Side-chain replacements in a nanobody against a PIN domain-containing protein

The surface this nanobody covers on its target, a PIN domain-containing protein from Planctomycetia, combines nonpolar strand residues with a lysine, a helix arginine and a loop aspartate. None of these binders has been made or assayed, so all structures and outcomes are computed predictions.

Target sequence: MNWSLIDPGVIRTWIICETGSRWLAAVRRFGPEMFPTDLIPKVASARQDEILATLNLSEPSIVLREVRRDSLAAHCDSLARSTASDPQTLQIIACHQLTLREQWCLTPFPVAAMIQHPEELPRLTHMIHLHFARWTQSID

Starting nanobody: EVQLVESGGGLVQAGGSLRLFCAASGFVSDDDDVAWLRQAPGKRREWVALIAGDGFAQYADSVKDRFTISRDNAKNTVSLQMNSLKPEDTAIYFCARITVSNRILWGQGTQVTVSS

The two are predicted to dock like this:
Amino acid sequence: MNWSLIDPGVIRTWIICETGSRWLAAVRRFGPEMFPTDLIPKVASARQDEILATLNLSEPSIVLREVRRDSLAAHCDSLARSTASDPQTLQIIACHQLTLREQWCLTPFPVAAMIQHPEELPRLTHMIHLHFARWTQSID
Amino acid sequence: EVQLVESGGGLVQAGGSLRLFCAASGFVSDDDDVAWLRQAPGKRREWVALIAGDGFAQYADSVKDRFTISRDNAKNTVSLQMNSLKPEDTAIYFCARITVSNRILWGQGTQVTVSS
């Protein structure tokens, strides 16, 4: 039986791109609050250069990017490539000690949120639920 | 092609225990997540438990503290220990292996029946 044809959108994926595992641990810690309970809560880490290859464009996803000064240009390039063709992906930026000027480099891209600390994740819960609910209805 | 084979289902009285197994018949990546889902007659399929490639486990609220998921990557097996079983746990249980690119490999399902 092909479950994707009968129950589209059974997986809700977060892709975490970071140095270390601080954001992965936070998403897992706050996950029960942020994930729909009837769907598979998949959380995966990816390197910056793997984000696009990791996305499943037939499923709604969230990408959380920890952006540091030394990775800012690479993330801007990756965002430019992904936003042209992927409305099912919600982009969240975790700013690591970025100045306001550096944060401005990210403003041309349709990112859903820019946050500084993992404790801010629960504040995004309603936005995340709406994202997954919206795209679940558009899959037939 | 890799196949998933579930085993360990059967009939058990309420309060009892069962252990389900999901084994792969070919090469699979240790980075895959493995999940258990279940479908009761007349109900929607629901997620039960997941174990990530690094061993992190998550559970649906309805089975939390009663079920334990574990994996043995050397044997390409995942198990679901189900304790304190209730009649509402009666369902066909499916394992699913989820690749890093979100492709899903499904098992055939195994019946669990909990009598009162």

Residues are numbered sequentially along each chain. All replacements are in the binder, whose variable loops are CDR1, CDR2 and CDR3, and the starting design is the first running best.

Trial 1. What happens with D33->P in CDR1 plus I98->L and V100->F in CDR3? Result: Predicted affinity is far lower. Binder D33 originally forms a salt bridge with target K42, binder I98 rests against target I11, I40 and K42, and binder V100 is peripheral. The variant cannot be placed reliably, and no single replacement can be blamed.

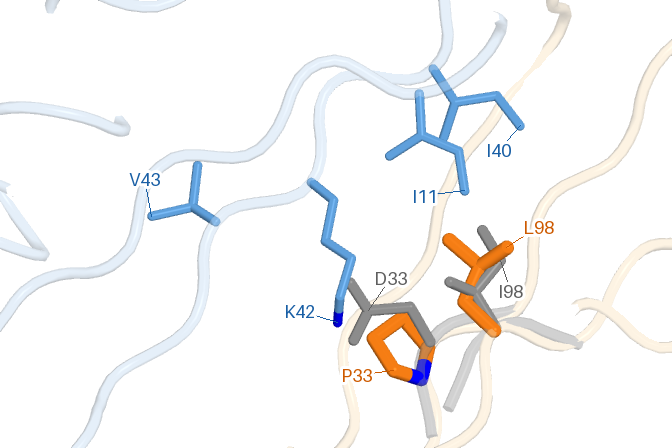
I98->L and D33->P are overlaid on the earlier pose near target I11, I40 and K42, with old side chains gray, new ones orange and target residues blue. These views use one predicted model apiece and draw its polar contacts as dashes; the description keeps to bonds found in a majority of the models.

Trial 2. What does D33->P do alone? Result: It ranks far lower, with no dependable binding geometry. Proline removes the negative charge facing target K42 and restricts the backbone, and either effect could be responsible.

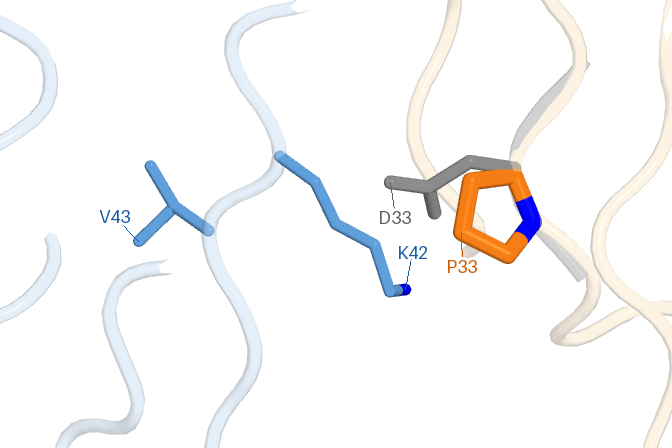
D33->P is overlaid on the earlier pose beside target K42 and V43.

Trial 3. How does D33->V compare with the running best? Result: The calculation strongly disfavors it and leaves its placement uncertain. Valine lacks proline's ring but also cannot pair with target K42, suggesting that the lost charge matters.

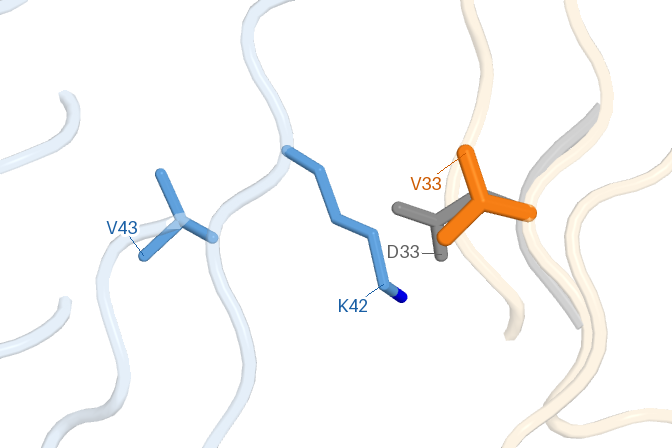
D33->V appears on the earlier pose with target K42 and V43.

Trial 4. What follows from D54->I and F56->Y in CDR2, together with I98->E? Result: The variant underperforms badly in silico. Binder D54 had paired with target R28 while binder F56 lay against that arginine, and no trustworthy arrangement replaces this. Losing the salt bridge and putting a charge beside target I11 and I40 are both plausible costs.

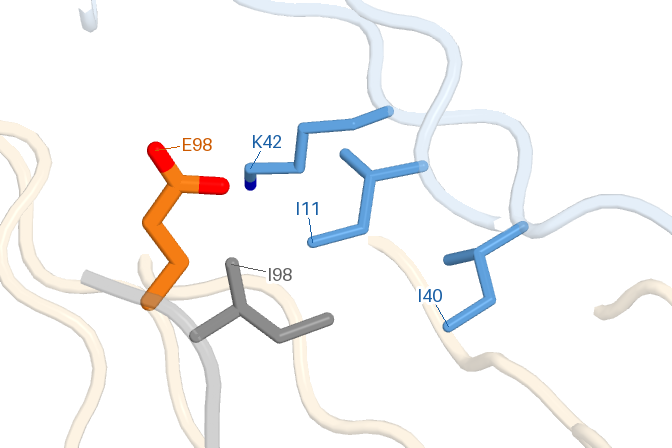
I98->E is shown with target I11, I40 and K42.

Trial 5. What about D54->T, F56->A and I98->L at the same positions? Result: Predicted affinity is much lower, and the complex is poorly defined. Threonine gives up the charge facing target R28, alanine removes the ring beside it, and leucine reshapes a nonpolar contact. Any of these may contribute.

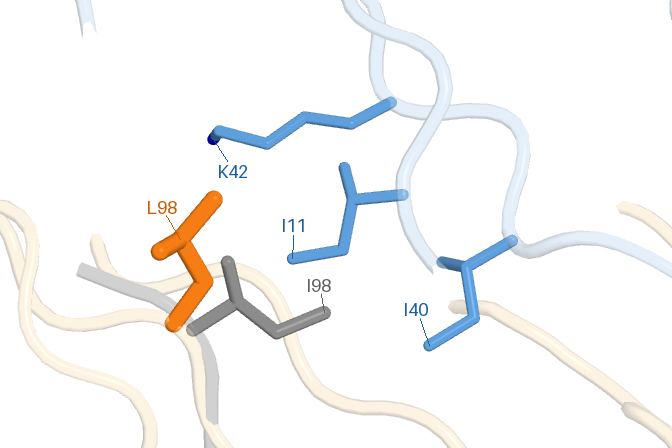
I98->L is laid onto the earlier pose among target I11, I40 and K42.

Trial 6. What is the effect of N102->I in CDR3? Result: The design ranks higher and becomes the running best. Asparagine hydrogen-bonded to target T13 and leaned on target K42, whereas isoleucine lies against target T13, K42, N56 and E59. Binder D33 also settles against target K42, and binder L50 meets target P41. Broader packing seems to outweigh the lost hydrogen bond.

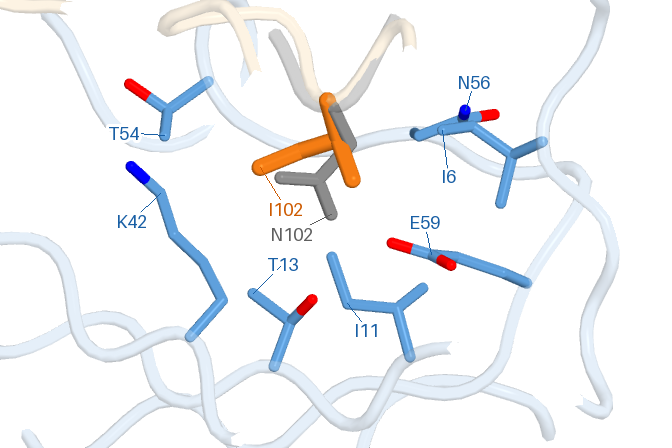
N102->I is shown with target residues including T13, K42, N56 and E59.

Trial 7. How do D33->E, D54->Y and, in CDR3, T99->H fare? Result: They are heavily disfavored by the calculation, which finds no reliable fit. Glutamate lengthens the side chain paired with target K42, and tyrosine cannot keep the salt bridge to target R28, so both pairings may suffer. Binder T99 had only grazed target K42.

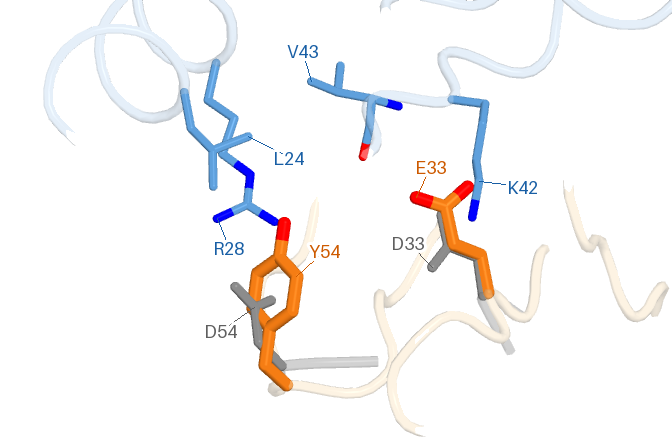
D33->E and D54->Y are overlaid on the earlier pose near target R28 and K42.

Trial 8. What does R103->L in CDR3 change? Result: Predicted affinity is lower. Arginine brushed target S4 and I6, while leucine makes no lasting contact, and binder L50 parts from target P41. Such light contacts do not clearly explain the decline.

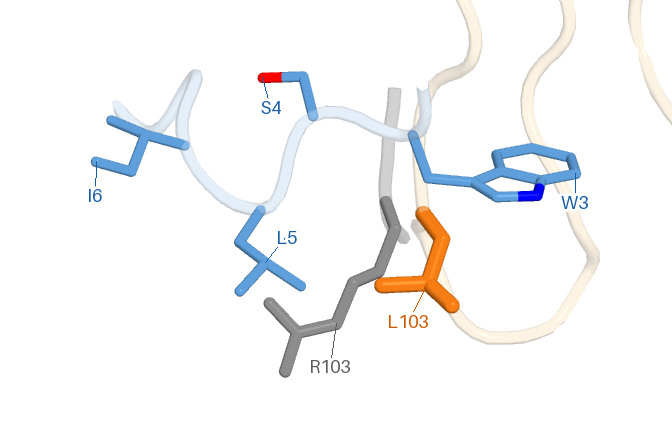
R103->L is shown beside target W3, S4, L5 and I6.

Trial 9. Where does F56->E with L105->W in CDR3 rank? Result: It ranks far lower, without a settled orientation. Glutamate could in principle pair with target R28, but it sacrifices the ring that lay there. Binder L105 had no persistent target contact, and the two effects cannot be separated.

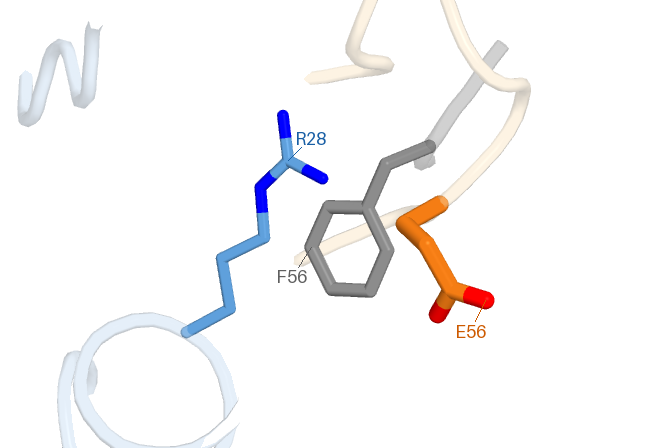
F56->E is shown with target R28.

Trial 10. What comes of combining D33->E with I104->Y in CDR3? Result: In silico, the pair greatly underperforms and yields no credible complex. Binder I104 sits against target I6 in the running best, where tyrosine may be too bulky. Glutamate may also have the wrong reach for target K42.

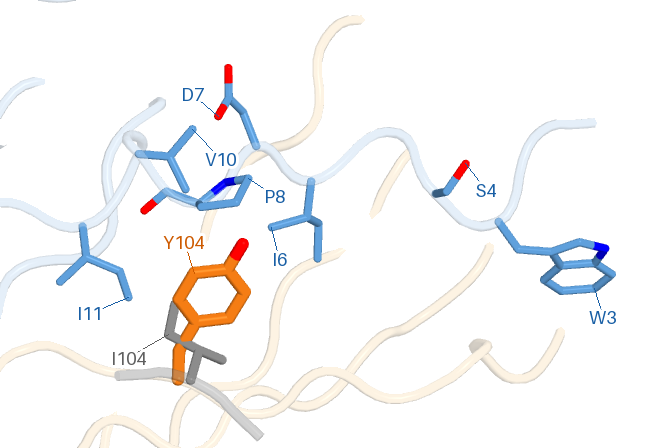
I104->Y is shown with target residues including S4, I6 and I11.

Trial 11. How does the design respond to D33->Y, D54->W and L105->W? Result: Its predicted affinity is far lower, and its position on the target is unresolved. Large neutral rings replace the aspartates paired with target K42 and R28, which probably costs electrostatic attraction.

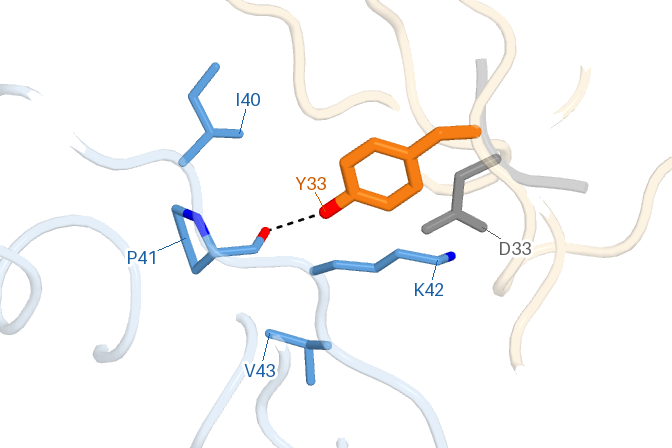
D33->Y is shown near target I40, P41, K42 and V43.

Trial 12. What do V100->P and S101->R do in CDR3? Result: The calculation favors them, and both join the running best. Valine and serine only skimmed target T54 and N56, respectively. Proline now skims target A44 and T54, and arginine rests on target A53. Elsewhere, binder A35 regains contact with target I40, binder R45 forms a salt bridge with target D7, and the backbones of binder W47 and target D38 hydrogen-bond. A stiffer loop may seat the nanobody better, though neither replacement is tried alone.

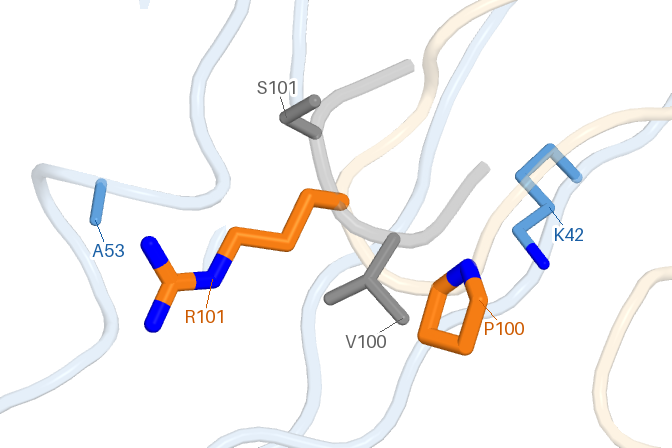
V100->P and S101->R are shown with target K42 and A53.

Trial 13. What happens when D33->G is added? Result: The variant ranks much lower and cannot be positioned with confidence. Glycine removes both the salt bridge and the packing with target K42. As with proline and valine, the missing carboxylate is a likely cause.

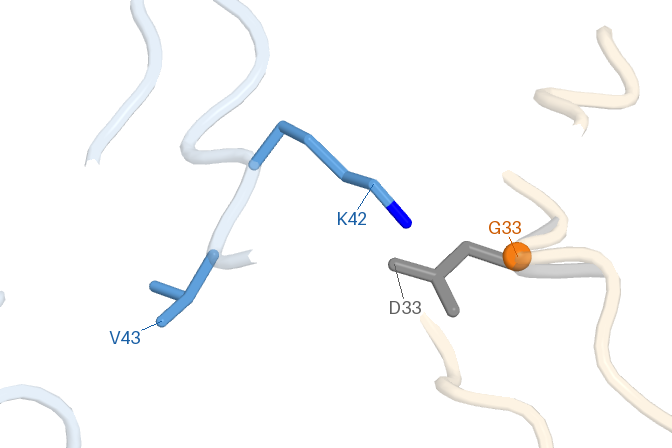
D33->G is overlaid on the earlier pose beside target K42 and V43.

Trial 14. How do D31->S in CDR1, F56->D and I102->N perform together? Result: They underperform by a wide margin in silico. Binder D31 had no stable contact, binder F56 lay against target R28, and binder I102 met target T13, K42 and T54. Without a dependable new structure, the cause is unclear.

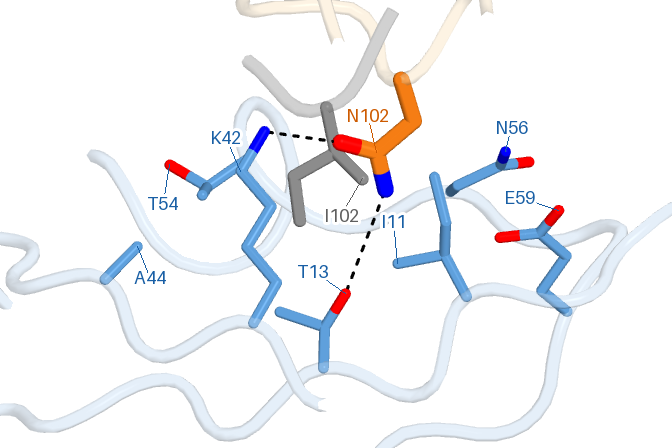
I102->N is shown with target residues including T13, K42 and T54.

Trial 15. What about F56->D with Q58->Y in CDR2 and T99->G? Result: Predicted affinity is far lower, with no convincing binding mode. Binder Q58 and T99 had only glancing contacts, with target P41 and K42 respectively. Glycine might loosen CDR3, but the contacts do not establish a cause.

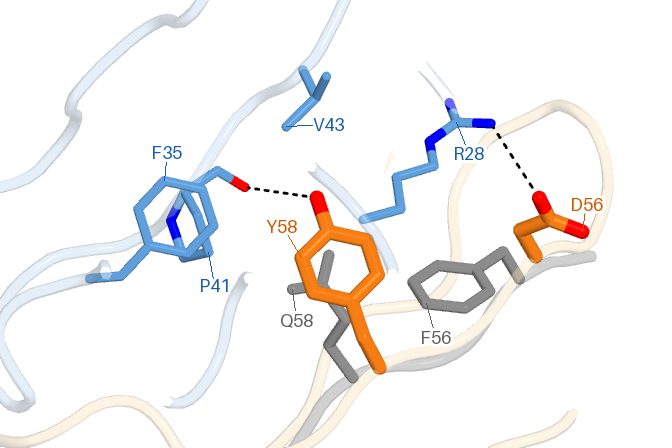
F56->D and Q58->Y are shown with target R28, F35, P41 and V43.

Trial 16. How does F56->D fare with Q58->Y and I102->N? Result: The combination ranks higher and becomes the running best. Binder D56 keeps phenylalanine's contact with target R28 and adds a salt bridge. Where glutamine only brushed target P41, binder Y58 lies against target R28, P41 and V43 and hydrogen-bonds to the backbone of the latter two. Binder N102 trades isoleucine's packing for contact with target I11 and hydrogen bonds to target T13 and K42. The nanobody also shifts: its D33 leaves target K42, its D61 nears the like-charged target E33, and its W47 meets target P32 and moves its backbone hydrogen bond from target D38 to T37. Since trials 14 and 15 each contain two of these replacements, either the three depend on one another or D31->S and T99->G were costly.

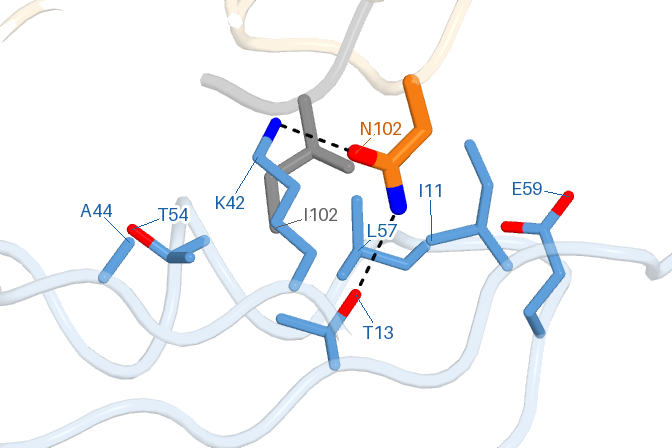
I102->N is shown with target residues including I11, T13 and K42.

The best design overall is that of trial 16, which ranks far higher than the start and has a confidently predicted interface. It carries F56->D, Q58->Y, V100->P and S101->R, with binder position 102 back to asparagine.

Final nanobody: EVQLVESGGGLVQAGGSLRLFCAASGFVSDDDDVAWLRQAPGKRREWVALIAGDGDAYYADSVKDRFTISRDNAKNTVSLQMNSLKPEDTAIYFCARITPRNRILWGQGTQVTVSS

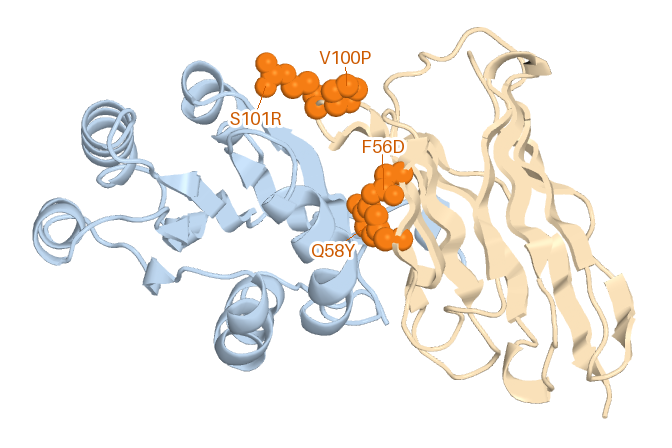
The whole final complex is shown with the target pale blue, the binder pale orange and side chains that differ from the start as orange spheres.

What does this target want from a binder? The predictions favor nonpolar side chains over its strands: binder L37, W47, I98 and I104 together cover target I11, I40 and P41. Around this patch they favor complementary charges, with binder D54 and D56 facing target R28, and binder framework residues R44 and R45 facing target D38 and D7. Tyrosine at binder position 58 supplies both packing and hydrogen bonds. In CDR3, binder P100 and R101 are favored together, and the backbone of binder T99 and P100 engages target K42. Binder position 102 can use isoleucine for packing or, in the shifted arrangement, asparagine for hydrogen bonding.

The predictions argue against replacing binder D33 while it pairs with target K42, and against leucine at binder position 103. Replacements of binder D54, I98 or I104 are also disfavored, though only tried in combinations. Acidic side chains at binder position 56 are favored only alongside binder Y58 and N102, so those three are best kept as a set.